The target is the N-terminal domain-containing protein DjlA from Desulfatibacillum, a member of a co-chaperone family that works with the chaperone DnaK. The sequence shown may be only one domain of it.

Target sequence: MNENDVVACLANVLMIAGSDNKFTLQEQEIVEWVRLELGADDALLEQAVALVHGGNYQITPAGRFSDQVRNLEDMLLVSMADNTLAAEEKKEILHFAQQLKLTQDQINRMLAQTKALLKGVGRRCNACGTSLDPSDNFCTECGAKIQ

The binder is an antibody Fv, made of one heavy and one light variable domain. Residues are numbered sequentially along each chain as shown, so the numbers do not follow an antibody numbering scheme.

Starting binder: VH: DVQLQESGPSLVKPSQTLSLTCSVTGDSVTSDVWSWIRKFPGNRLEYMGYVDHDGSTYYNPSLKSRISITRDTSKNQYYLDLNSVTTEDTATYYCANLAKSYWGQGTLVTVSA VL: DIVLTQSPATLSVTPGNSVSLSCRASQSVRNKLHWYQQKSHESPRLLIKAASTRMSGIPSRFSGSGSGTDFTLSINSVETEDFGMYFCQQREDRNFTFGGGTKLEIK

This is the structural model for those sequences.
């Protein structure tokens, strides 16, 4: 993906995270994890924040199909972090999934995987204290096993 | 302020055991993960392995029959033993804490008859 | 093992110009790719962790980007203190392999 695509992917996640104008700690951790997974620096995140705060941004598919599927997964993750799925968020996510022509079974599997991943958010390594990726079996900062 | 300092012989004969000490000040070897890395002539870096906060170890599979990493918590030191060395083990050896990005200054060990 | 291929092997640059260094992984490492600088007779210094996070004290002219298998370290307006070796390292797998390095030298 080019930088404009990365900014759009971040902006899509921010639109879902910031829909009620409140940014929980868990949402902040997820946004930071998404930024790192996309390979974006702080400057690109700032551009995405500015784009969303400009008030005219619409959720826009960016990159290749695989990038768009990953972006949908990230939007689902952040939407589940606030413990409620607002009707407006649900509409946006469903519209995005329909553009990707995903079946209901594929969407249901994504939801189940996202729910499991959310349980791992906020874990810290017992050896080095760093924040852990929810899906990892070893700390990627120090190598210690995750128990 | 954390400091790591390698010490040991600079010359080792083939077939002998290469033994190095890392002395840690400003942090405890009973916490975090403590690693050994080496740099060969020609600027190639190789991760060798670690000992962690509870004494568990990990070794690079290419070395696992020859390597031992241990610690002495009373001296706040950890150690590298590399058995049956050859001239291909000539390198600069670093002790490091990768999570906090602390590195020793490195010590050159030459394996030569 | 995850193999990291750095290119170019040597990069000659006039101070003030900008450069990009490439690191390609043999399989996805997600964002678990780090960049180090090593000057002669010094230990490696971590510049960028997790593909894009600049370490405290590292000048803003350094930036990292990429994910999966293709990663770039960019140095905007190279300064004379920047010359030396640059290594990438992956931490996706516990055998934390390094790339072969790129030598940044004065043109």
């Amino acid at each position: 993906m080019n930088e404009n695509d990365v900014v759009a992917c971040l902006a899509n996640v921010l639109m879902i995270a910031g829909s009620d104008n409140k940014f929980t700690l868990q949402e902040q951790e997820i946004v930071e994890w998404v930024r790192l997974e996309l390979g974006a620096d702080d400057a690109l995140l700032e551009q995405a924040v500015a784009l969303v705060h400009g008030g005219n941004y619409q959720i826009t598919p960016a990159g290749r199909f695989s990038d768009q599927v990953r972006n949908l997964e990230d939007m689902l993750l952040v939407s589940m972090a606030d413990n409620t799925l607002a009707a407006e968020e649900k509409k946006e996510i469903l519209h995005f999934a329909q553009q990707l022509k995903l079946t209901q079974d594929q969407i249901n599997r994504m939801l189940a995987q996202t729910k499991a991943l959310l349980k791992g958010v906020g874990r810290r390594c017992n050896a080095c204290g760093t924040s852990l990726d929810p899906s990892d079996n070893f700390c990627t900062e120090c190598g210690a096993k995750i128990q | 302020d954390v400091q790591l300092q390698e010490s040991g012989p600079s010359l080792v004969k083939p077939s002998q055991t290469l033994s190095l000490t890392c002395s840690v000040t400003g942090d405890s070897v009973t916490s975090d993960v403590w690693s050994w890395i080496r740099k060969f002539p020609g600027n190639r870096l190789e991760y060798m392995g670690y000992v962690d906060h509870d004494g568990s170890t990990y070794y690079n599979p290419s070395l696992k029959s020859r390597i031992s990493i241990t610690r002495d918590t009373s001296k706040n030191q950890y150690y590298l033993d590399l058995n049956s060395v050859t001239t291909e083990d000539t390198a600069t050896y670093y002790c490091a804490n990768l999570a906090k990005s602390y590195w020793g200054q490195g010590t050159l060990v030459t394996v030569s008859a | 093992d995850i193999v990291l291929t750095q290119s170019p092997a040597t990069l000659s640059v006039t101070p003030g110009n900008s450069v990009s260094l490439s690191c390609r992984a043999s399989q996805s490492v997600r964002n678990k790719l780090h960049w180090y600088q090593q000057k002669s007779h010094e230990s490696p210094r971590l510049l960028i962790k997790a593909a894009s996070t600049r370490m405290s004290g590292i000048p803003s002219r350094f930036s990292g980007s990429g994910s999966g298998t293709d990663f770039t370290l960019s140095i905007n307006s190279v300064e004379t203190e920047d010359f030396g070796m640059y290594f990438c390292q992956q931490r996706e797998d516990r055998n934390f392999t390094f790339g072969g390095g790129t030598k940044l030298e004065i043109k």

The site on the target has two parts. One is a helix carrying Trp33, Arg35, Leu36 and Glu37, which runs into a short loop at Gly39, Ala40 and Asp41. The other is the C-terminal stretch from Asn126 to Lys145, rich in cysteines and glycines and dotted with acids: Asp133, Asp136 and Glu141. In the starting model, the light chain covers the helix and much of the acidic stretch, with Arg30, Lys32 and Arg91 facing the acids. The heavy chain sits over Asn126 to Cys128 and around Cys142 and Gly143.

Every effect on binding below is a computed call, based on how a structure prediction model rated the interface; the structures are models too, and nothing here is measured. "The template" is the best design so far, and each variant is compared with it.

## Variant 1: heavy 99, light 52 and 53

This variant changes heavy alanine 99 to histidine in CDR-H3, and light serine 52 to leucine and threonine 53 to isoleucine in CDR-L2. Predicted affinity hardly moves, and the template stays as it is. Heavy Ala99 touches the target's Cys128 and Glu141; His99 keeps only Cys128. Light Ser52 hydrogen-bonds to the backbone of Ala40, whereas Leu52 makes only slight contact with Leu38 and Gly39. Thr53 gives up its hydrogen bond to Arg35, since isoleucine has no polar group to offer. Light Arg91 also loses its salt bridge with Glu141, while light Lys32 gains a hydrogen bond to Thr140. The contacts alone would suggest a loss, so they don't fully explain the level result.

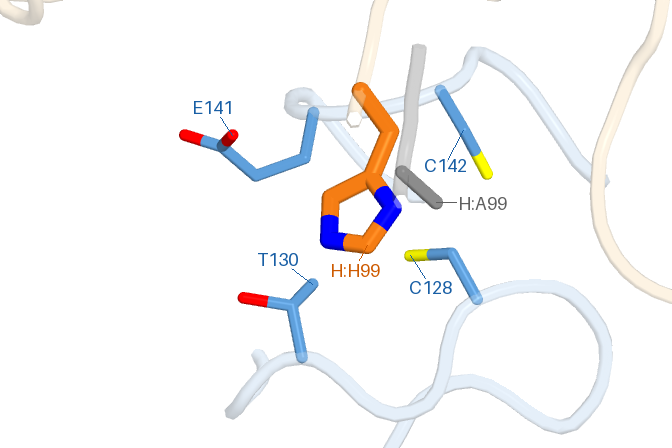
Heavy alanine 99 to histidine, with the old side chain in gray, the new one in orange and target residues Cys128, Thr130, Glu141 and Cys142 in blue. These views use one predicted model apiece and draw its polar contacts as dashes; the description keeps to bonds found in a majority of the models.

## Variant 2: light 30 and 94

Here light arginine 30 in CDR-L1 becomes proline, and light arginine 94 in CDR-L3 becomes alanine. The modelled interaction gets much weaker, and the template is kept. In the template, Arg30 forms salt bridges with the target's Asp133 and Asp136, and Arg94 lies against Phe138 and Gly143. The variant's interface is not modelled with confidence, so its new contacts can't be read. A likely reason for the drop is the loss of two positive charges facing an acidic surface, though the pair doesn't show which swap matters more.

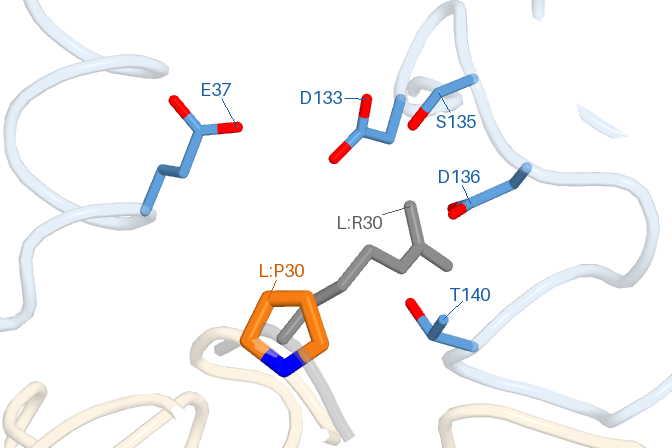
Light arginine 30 to proline, shown with target residues Glu37, Asp133, Ser135, Asp136 and Thr140.

## Variant 3: heavy 53 and light 94

The swaps are heavy histidine 53 to tryptophan, in CDR-H2, and light arginine 94 to histidine. This variant is predicted to bind more weakly, and the template stands. Heavy His53 rests on the target's Asn126 and Ala127, and light Arg94 on Phe138 and Gly143. Neither replacement is placed reliably. Tryptophan is much bulkier than histidine and may not fit beside Asn126 and Ala127, but the light-chain swap could equally be responsible.

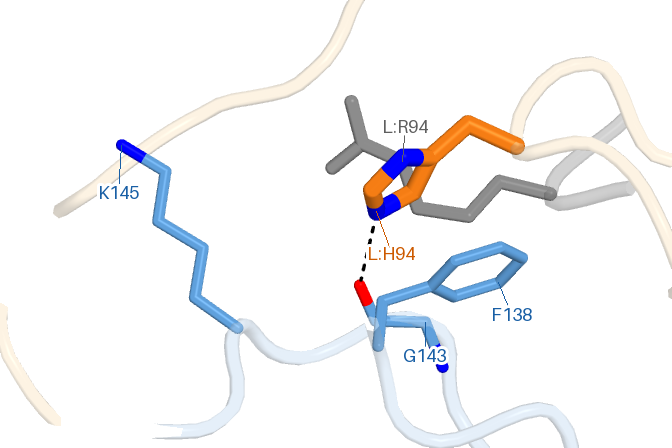
Light arginine 94 to histidine, shown with target residues Phe138, Gly143 and Lys145.

## Variant 4: light 32 and 52

Light lysine 32 in CDR-L1 becomes arginine, and light serine 52 becomes isoleucine. The predicted affinity is about level with the template, which is retained. Arg32 keeps the salt bridge to Asp133 and the contact with Thr140, then adds a salt bridge to Asp136 and a hydrogen bond to Thr140. Ile52 still touches Asp41 but loses the hydrogen bond to the backbone of Ala40, and light Asn31 no longer rests on Leu36. The even result fits a simple reading: arginine preserves the positive charge, and gains and losses roughly cancel.

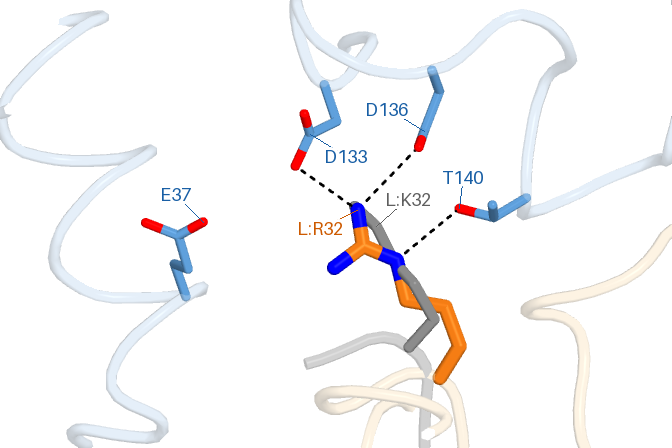
Light lysine 32 to arginine, shown with target residues Glu37, Asp133, Asp136 and Thr140.

## Variant 5: heavy 53 and light 91

This time heavy histidine 53 goes to aspartate and light arginine 91, in CDR-L3, to asparagine. Predicted affinity decreases sharply, so neither swap is carried forward. Light Arg91 lies along the target's Thr140 and Glu141, pairing with Glu141 through a salt bridge and also bonding to its backbone. Asparagine is shorter and uncharged, so it cannot replace that salt bridge, which probably contributes to the drop. Heavy His53 changes at the same time, and the new interface is too uncertain to divide the blame.

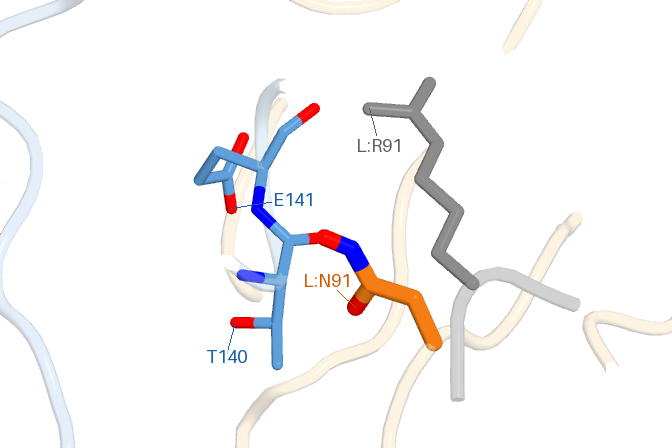
Light arginine 91 to asparagine, shown with target residues Thr140 and Glu141.

## Variant 6: light 32 and 94

Light lysine 32 turns into aspartate, and light arginine 94 into threonine. The variant is predicted to bind far more weakly, and the template remains. Lys32 forms a salt bridge with the target's Asp133 and touches Thr140. An aspartate there would place negative charge near negative charge, a plausible source of repulsion. Arg94's contacts with Phe138 and Gly143 are also at stake, and no trustworthy arrangement emerges for either new residue.

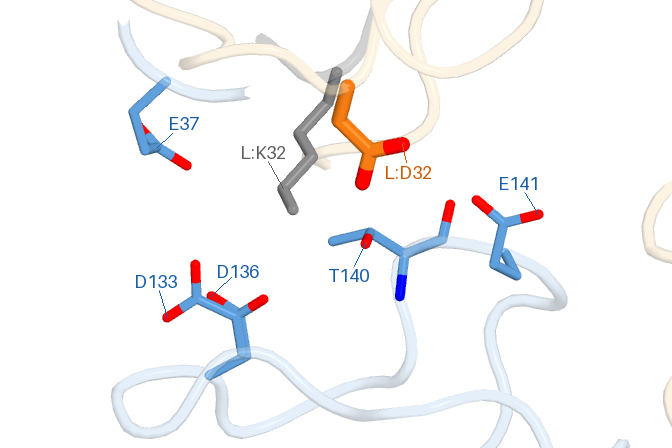
Light lysine 32 to aspartate, with the variant laid onto the earlier design's pose beside target residues Glu37, Asp133, Asp136, Thr140 and Glu141.

## Variant 7: heavy 53, light 30 and 94

Three swaps come together: heavy histidine 53 to valine, light arginine 30 to tyrosine and light arginine 94 to valine. The modelled interaction weakens greatly, leaving the template unchanged. As before, His53 sits on Asn126 and Ala127, Arg30 pairs with Asp133 and Asp136, and Arg94 covers Phe138 and Gly143. Both light-chain replacements remove a positive charge, which may explain part of the loss. The model doesn't settle the new contacts, and the three effects can't be separated.

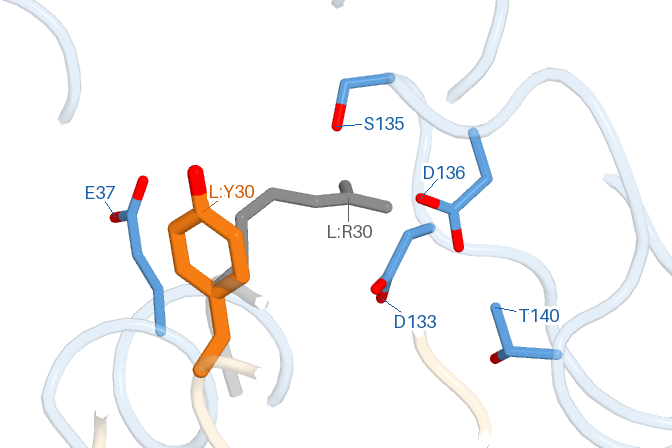
Light arginine 30 to tyrosine, shown with target residues Glu37, Asp133, Ser135, Asp136 and Thr140.

## Variant 8: heavy 32 and 98, light 94

The swaps are heavy aspartate 32 to asparagine in CDR-H1, heavy leucine 98 to tyrosine in CDR-H3, and light arginine 94 to glycine. Predicted affinity decreases, and the template carries on. Heavy Asp32 bonds to Ala127 backbone to backbone and touches Cys128; heavy Leu98 only grazes Glu141. Light Arg94 has the broader side-chain contact, and glycine leaves nothing in its place, so that swap is a reasonable suspect. It isn't isolated, however, and the new interface is poorly defined.

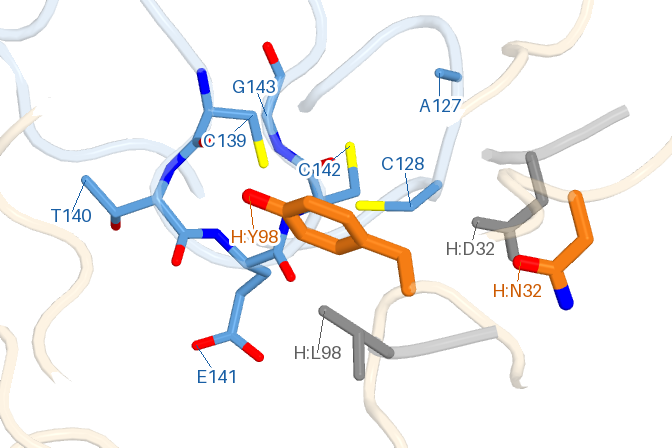
Heavy aspartate 32 to asparagine and leucine 98 to tyrosine, laid onto the earlier design's pose beside target residues Ala127, Cys128, Cys139, Thr140, Glu141, Cys142 and Gly143.

## Variant 9: heavy 50 and light 52

Heavy tyrosine 50 in CDR-H2 becomes phenylalanine, and light serine 52 becomes leucine. This variant is predicted to bind more tightly, and both swaps join the template. Phe50 lacks tyrosine's hydroxyl, so the hydrogen bond to the backbone of Gly143 goes, but the ring still rests on Gly143. Light Arg94 now bonds to that same backbone. Leu52 trades the polar contact of serine for contact with Gly39 and Ala40. Perhaps the nonpolar side chains suit these small residues, though the gain belongs to the pair.

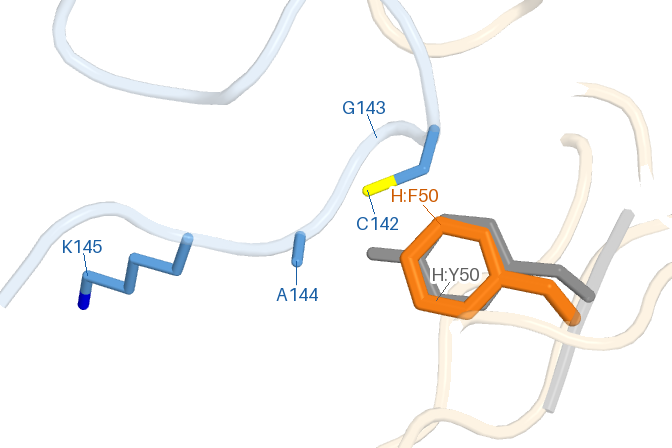
Heavy tyrosine 50 to phenylalanine, shown with target residues Cys142, Gly143, Ala144 and Lys145.

## Variant 10: heavy 50 and 99, light 49

This variant takes heavy phenylalanine 50 to methionine, heavy alanine 99 to valine, and light lysine 49, a framework residue, to leucine. The modelled interaction becomes much weaker, and the template is unaltered. Met50 still touches Gly143, and Val99 reaches Glu141 and Cys142 as well as Cys128. The clearest loss is at light 49: lysine forms a salt bridge with Glu141, and uncharged leucine can't. That may drive the result, but three swaps were made at once.

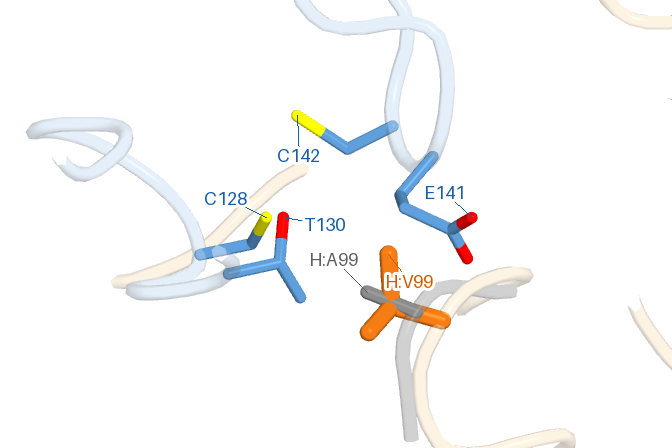
Heavy alanine 99 to valine, shown with target residues Cys128, Thr130, Glu141 and Cys142.

## Variant 11: heavy 52, light 52 and 91

Heavy aspartate 52, in CDR-H2, changes to phenylalanine, light leucine 52 to aspartate, and light arginine 91 to methionine. Predicted affinity falls steeply, and the template is retained. Heavy Asp52 has only a glancing contact with Ala144, while light Leu52 covers Gly39 and Ala40. Light Arg91 holds Glu141 by a salt bridge, which methionine, having no charge, cannot form. That loss is a likely contributor, but the variant's own contacts are unresolved.

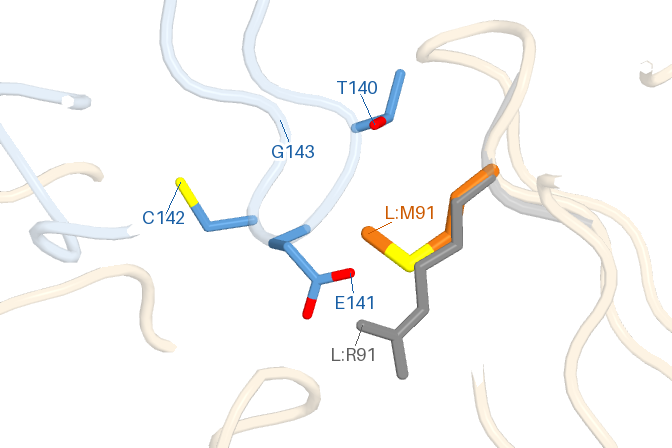
Light arginine 91 to methionine, laid onto the earlier design's pose beside target residues Thr140, Glu141, Cys142 and Gly143.

## Variant 12: light 31 and 93

Light asparagine 31 in CDR-L1 becomes tyrosine, and light aspartate 93 in CDR-L3 becomes glutamate. The modelled interaction gets much stronger, and both swaps enter the template. Asn31 makes a single hydrogen bond, to the backbone of Leu36. Tyr31 instead spreads over Trp33, Leu36 and Glu37 and hydrogen-bonds to Asp133. A large aromatic side chain with a hydroxyl suits this mix of greasy and polar neighbours. Glu93 has no lasting contact with the target, so Tyr31 is the likelier source of the gain, though it isn't tested alone.

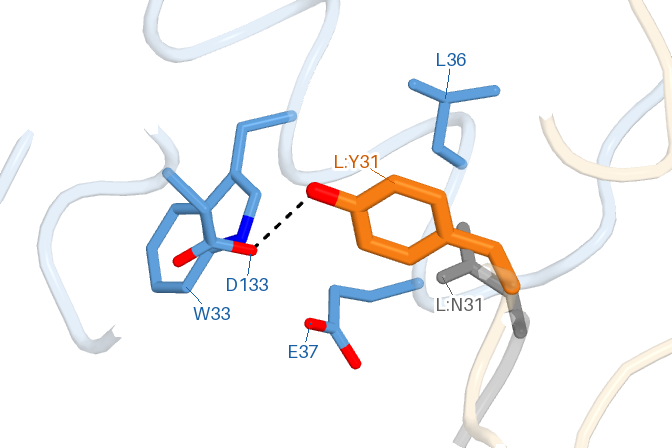
Light asparagine 31 to tyrosine, shown with target residues Trp33, Leu36, Glu37 and Asp133.

## Variant 13: heavy 54, light 52 and 92

The swaps are heavy aspartate 54 to alanine in CDR-H2, light leucine 52 to glutamine, and light glutamate 92 to serine in CDR-L3. The variant is predicted to bind more tightly, and all three are carried forward. Gln52 stays against Leu36 and adds hydrogen bonds to Arg35 and to the backbone of Ala40, as a polar side chain can. Heavy 54 makes no steady contact before or after, and light Ser92 merely brushes Phe138. The contacts therefore point to Gln52, without proving its share.

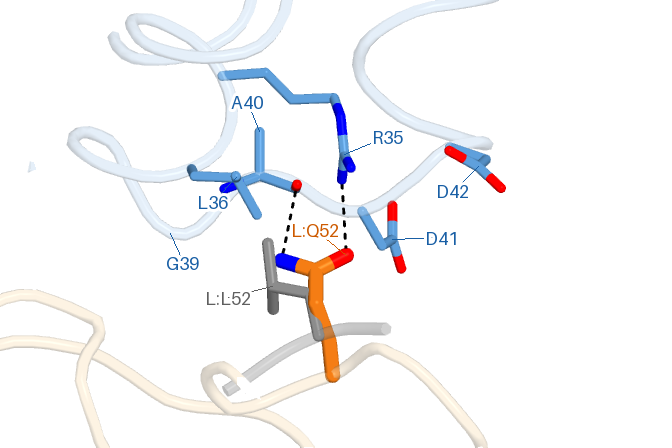
Light leucine 52 to glutamine, shown with target residues Arg35, Leu36, Gly39, Ala40, Asp41 and Asp42.

## Variant 14: light 52 and 96

Light glutamine 52 becomes aspartate, and light phenylalanine 96, in CDR-L3, becomes leucine. Predicted affinity goes down, and the template holds. Asp52 gains a salt bridge with Arg35 but loses Leu36 and the bond to Ala40's backbone. Phe96 touches Phe138, Cys142 and Gly143, while Leu96 has no stable contact there. Leucine is smaller and not aromatic, which may explain the lost coverage. Either swap could account for the decline.

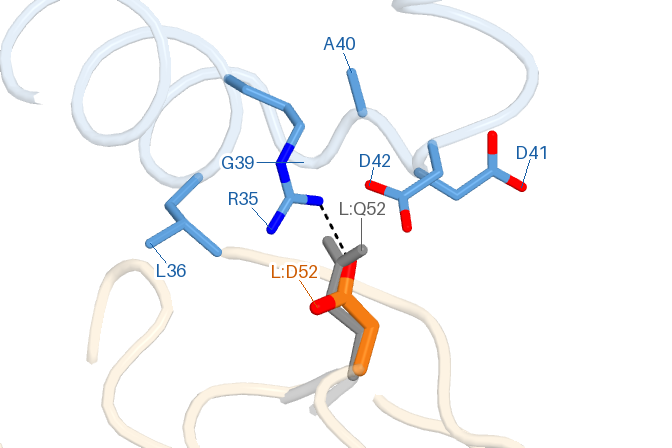
Light glutamine 52 to aspartate, shown with target residues Arg35, Leu36, Gly39, Ala40, Asp41 and Asp42.

## Variant 15: light 30 and 52

Light arginine 30 becomes threonine, and light glutamine 52 becomes phenylalanine. This variant is predicted to bind more weakly, so the template does not change. Arg30 forms salt bridges with Glu37, Asp133 and Asp136; uncharged Thr30 only skims Glu37. Phe52 touches Leu36, Gly39, Ala40 and Asp41 but gives up both of glutamine's hydrogen bonds. The lost charge pairing is a plausible cause, with the swap at 52 as a possible partner.

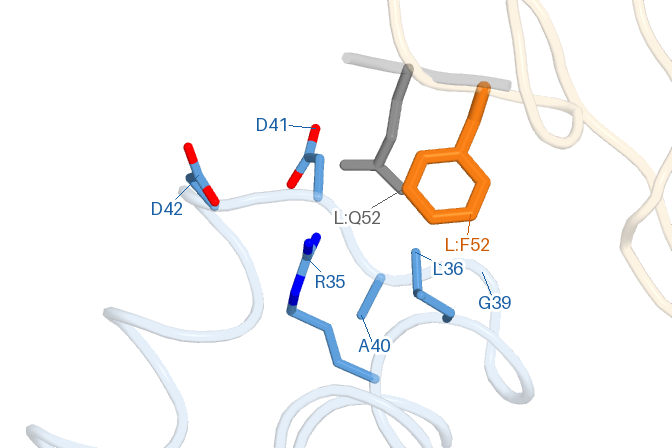
Light glutamine 52 to phenylalanine, shown with target residues Arg35, Leu36, Gly39, Ala40, Asp41 and Asp42.

## What this target wants from a binder

The best design overall is the template from variant 13, and its predicted affinity is far higher than that of the starting binder. It carries heavy Phe50 and Ala54, and light Tyr31, Gln52, Ser92 and Glu93.

Final binder: VH: DVQLQESGPSLVKPSQTLSLTCSVTGDSVTSDVWSWIRKFPGNRLEYMGFVDHAGSTYYNPSLKSRISITRDTSKNQYYLDLNSVTTEDTATYYCANLAKSYWGQGTLVTVSA VL: DIVLTQSPATLSVTPGNSVSLSCRASQSVRYKLHWYQQKSHESPRLLIKAAQTRMSGIPSRFSGSGSGTDFTLSINSVETEDFGMYFCQQRSERNFTFGGGTKLEIK

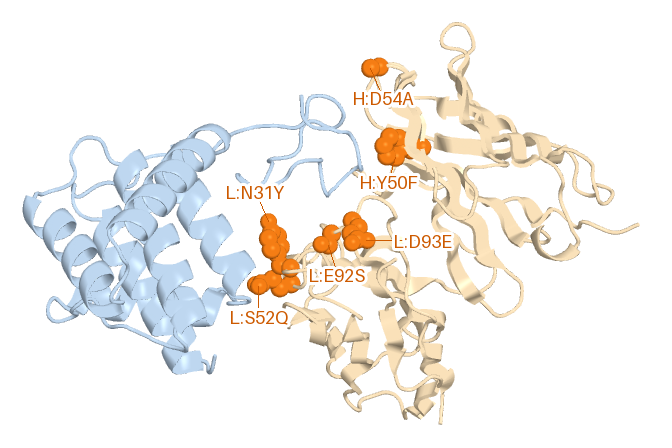
The whole final complex, with the target in pale blue, the binder in pale orange and the side chains that differ from the start as orange spheres.

The predictions favor a light chain that presents positive charge to the target's acids. Arg30 faces Glu37, Asp133 and Asp136; Lys32 faces Asp133 and Asp136; Arg91 faces Glu141. At 32, arginine serves about as well as lysine, while the variant with aspartate fares far worse. Every uncharged replacement tried at 30 or 91 comes with a loss, always alongside other swaps. Arg94 is also best kept: all five replacements tried there accompany a weaker prediction, though none is tested alone.

Light 31 favors a large aromatic residue with a polar group, and tyrosine bridges the helix and Asp133. Light 52 tolerates several side chains, but glutamine, which combines contact with Leu36 and hydrogen bonds, appears in the best design. Aspartate and phenylalanine there occur only in weaker variants. Phe96 looks worth keeping for its contacts with Phe138, Cys142 and Gly143.

On the heavy chain, the predictions favor phenylalanine at 50, against Gly143, and histidine at 53, beside Asn126 and Ala127. Tryptophan, aspartate and valine at 53 all coincide with losses, again in combination. Above all, avoid stripping positive charge from the light chain where it meets the acids, or putting negative charge in its place.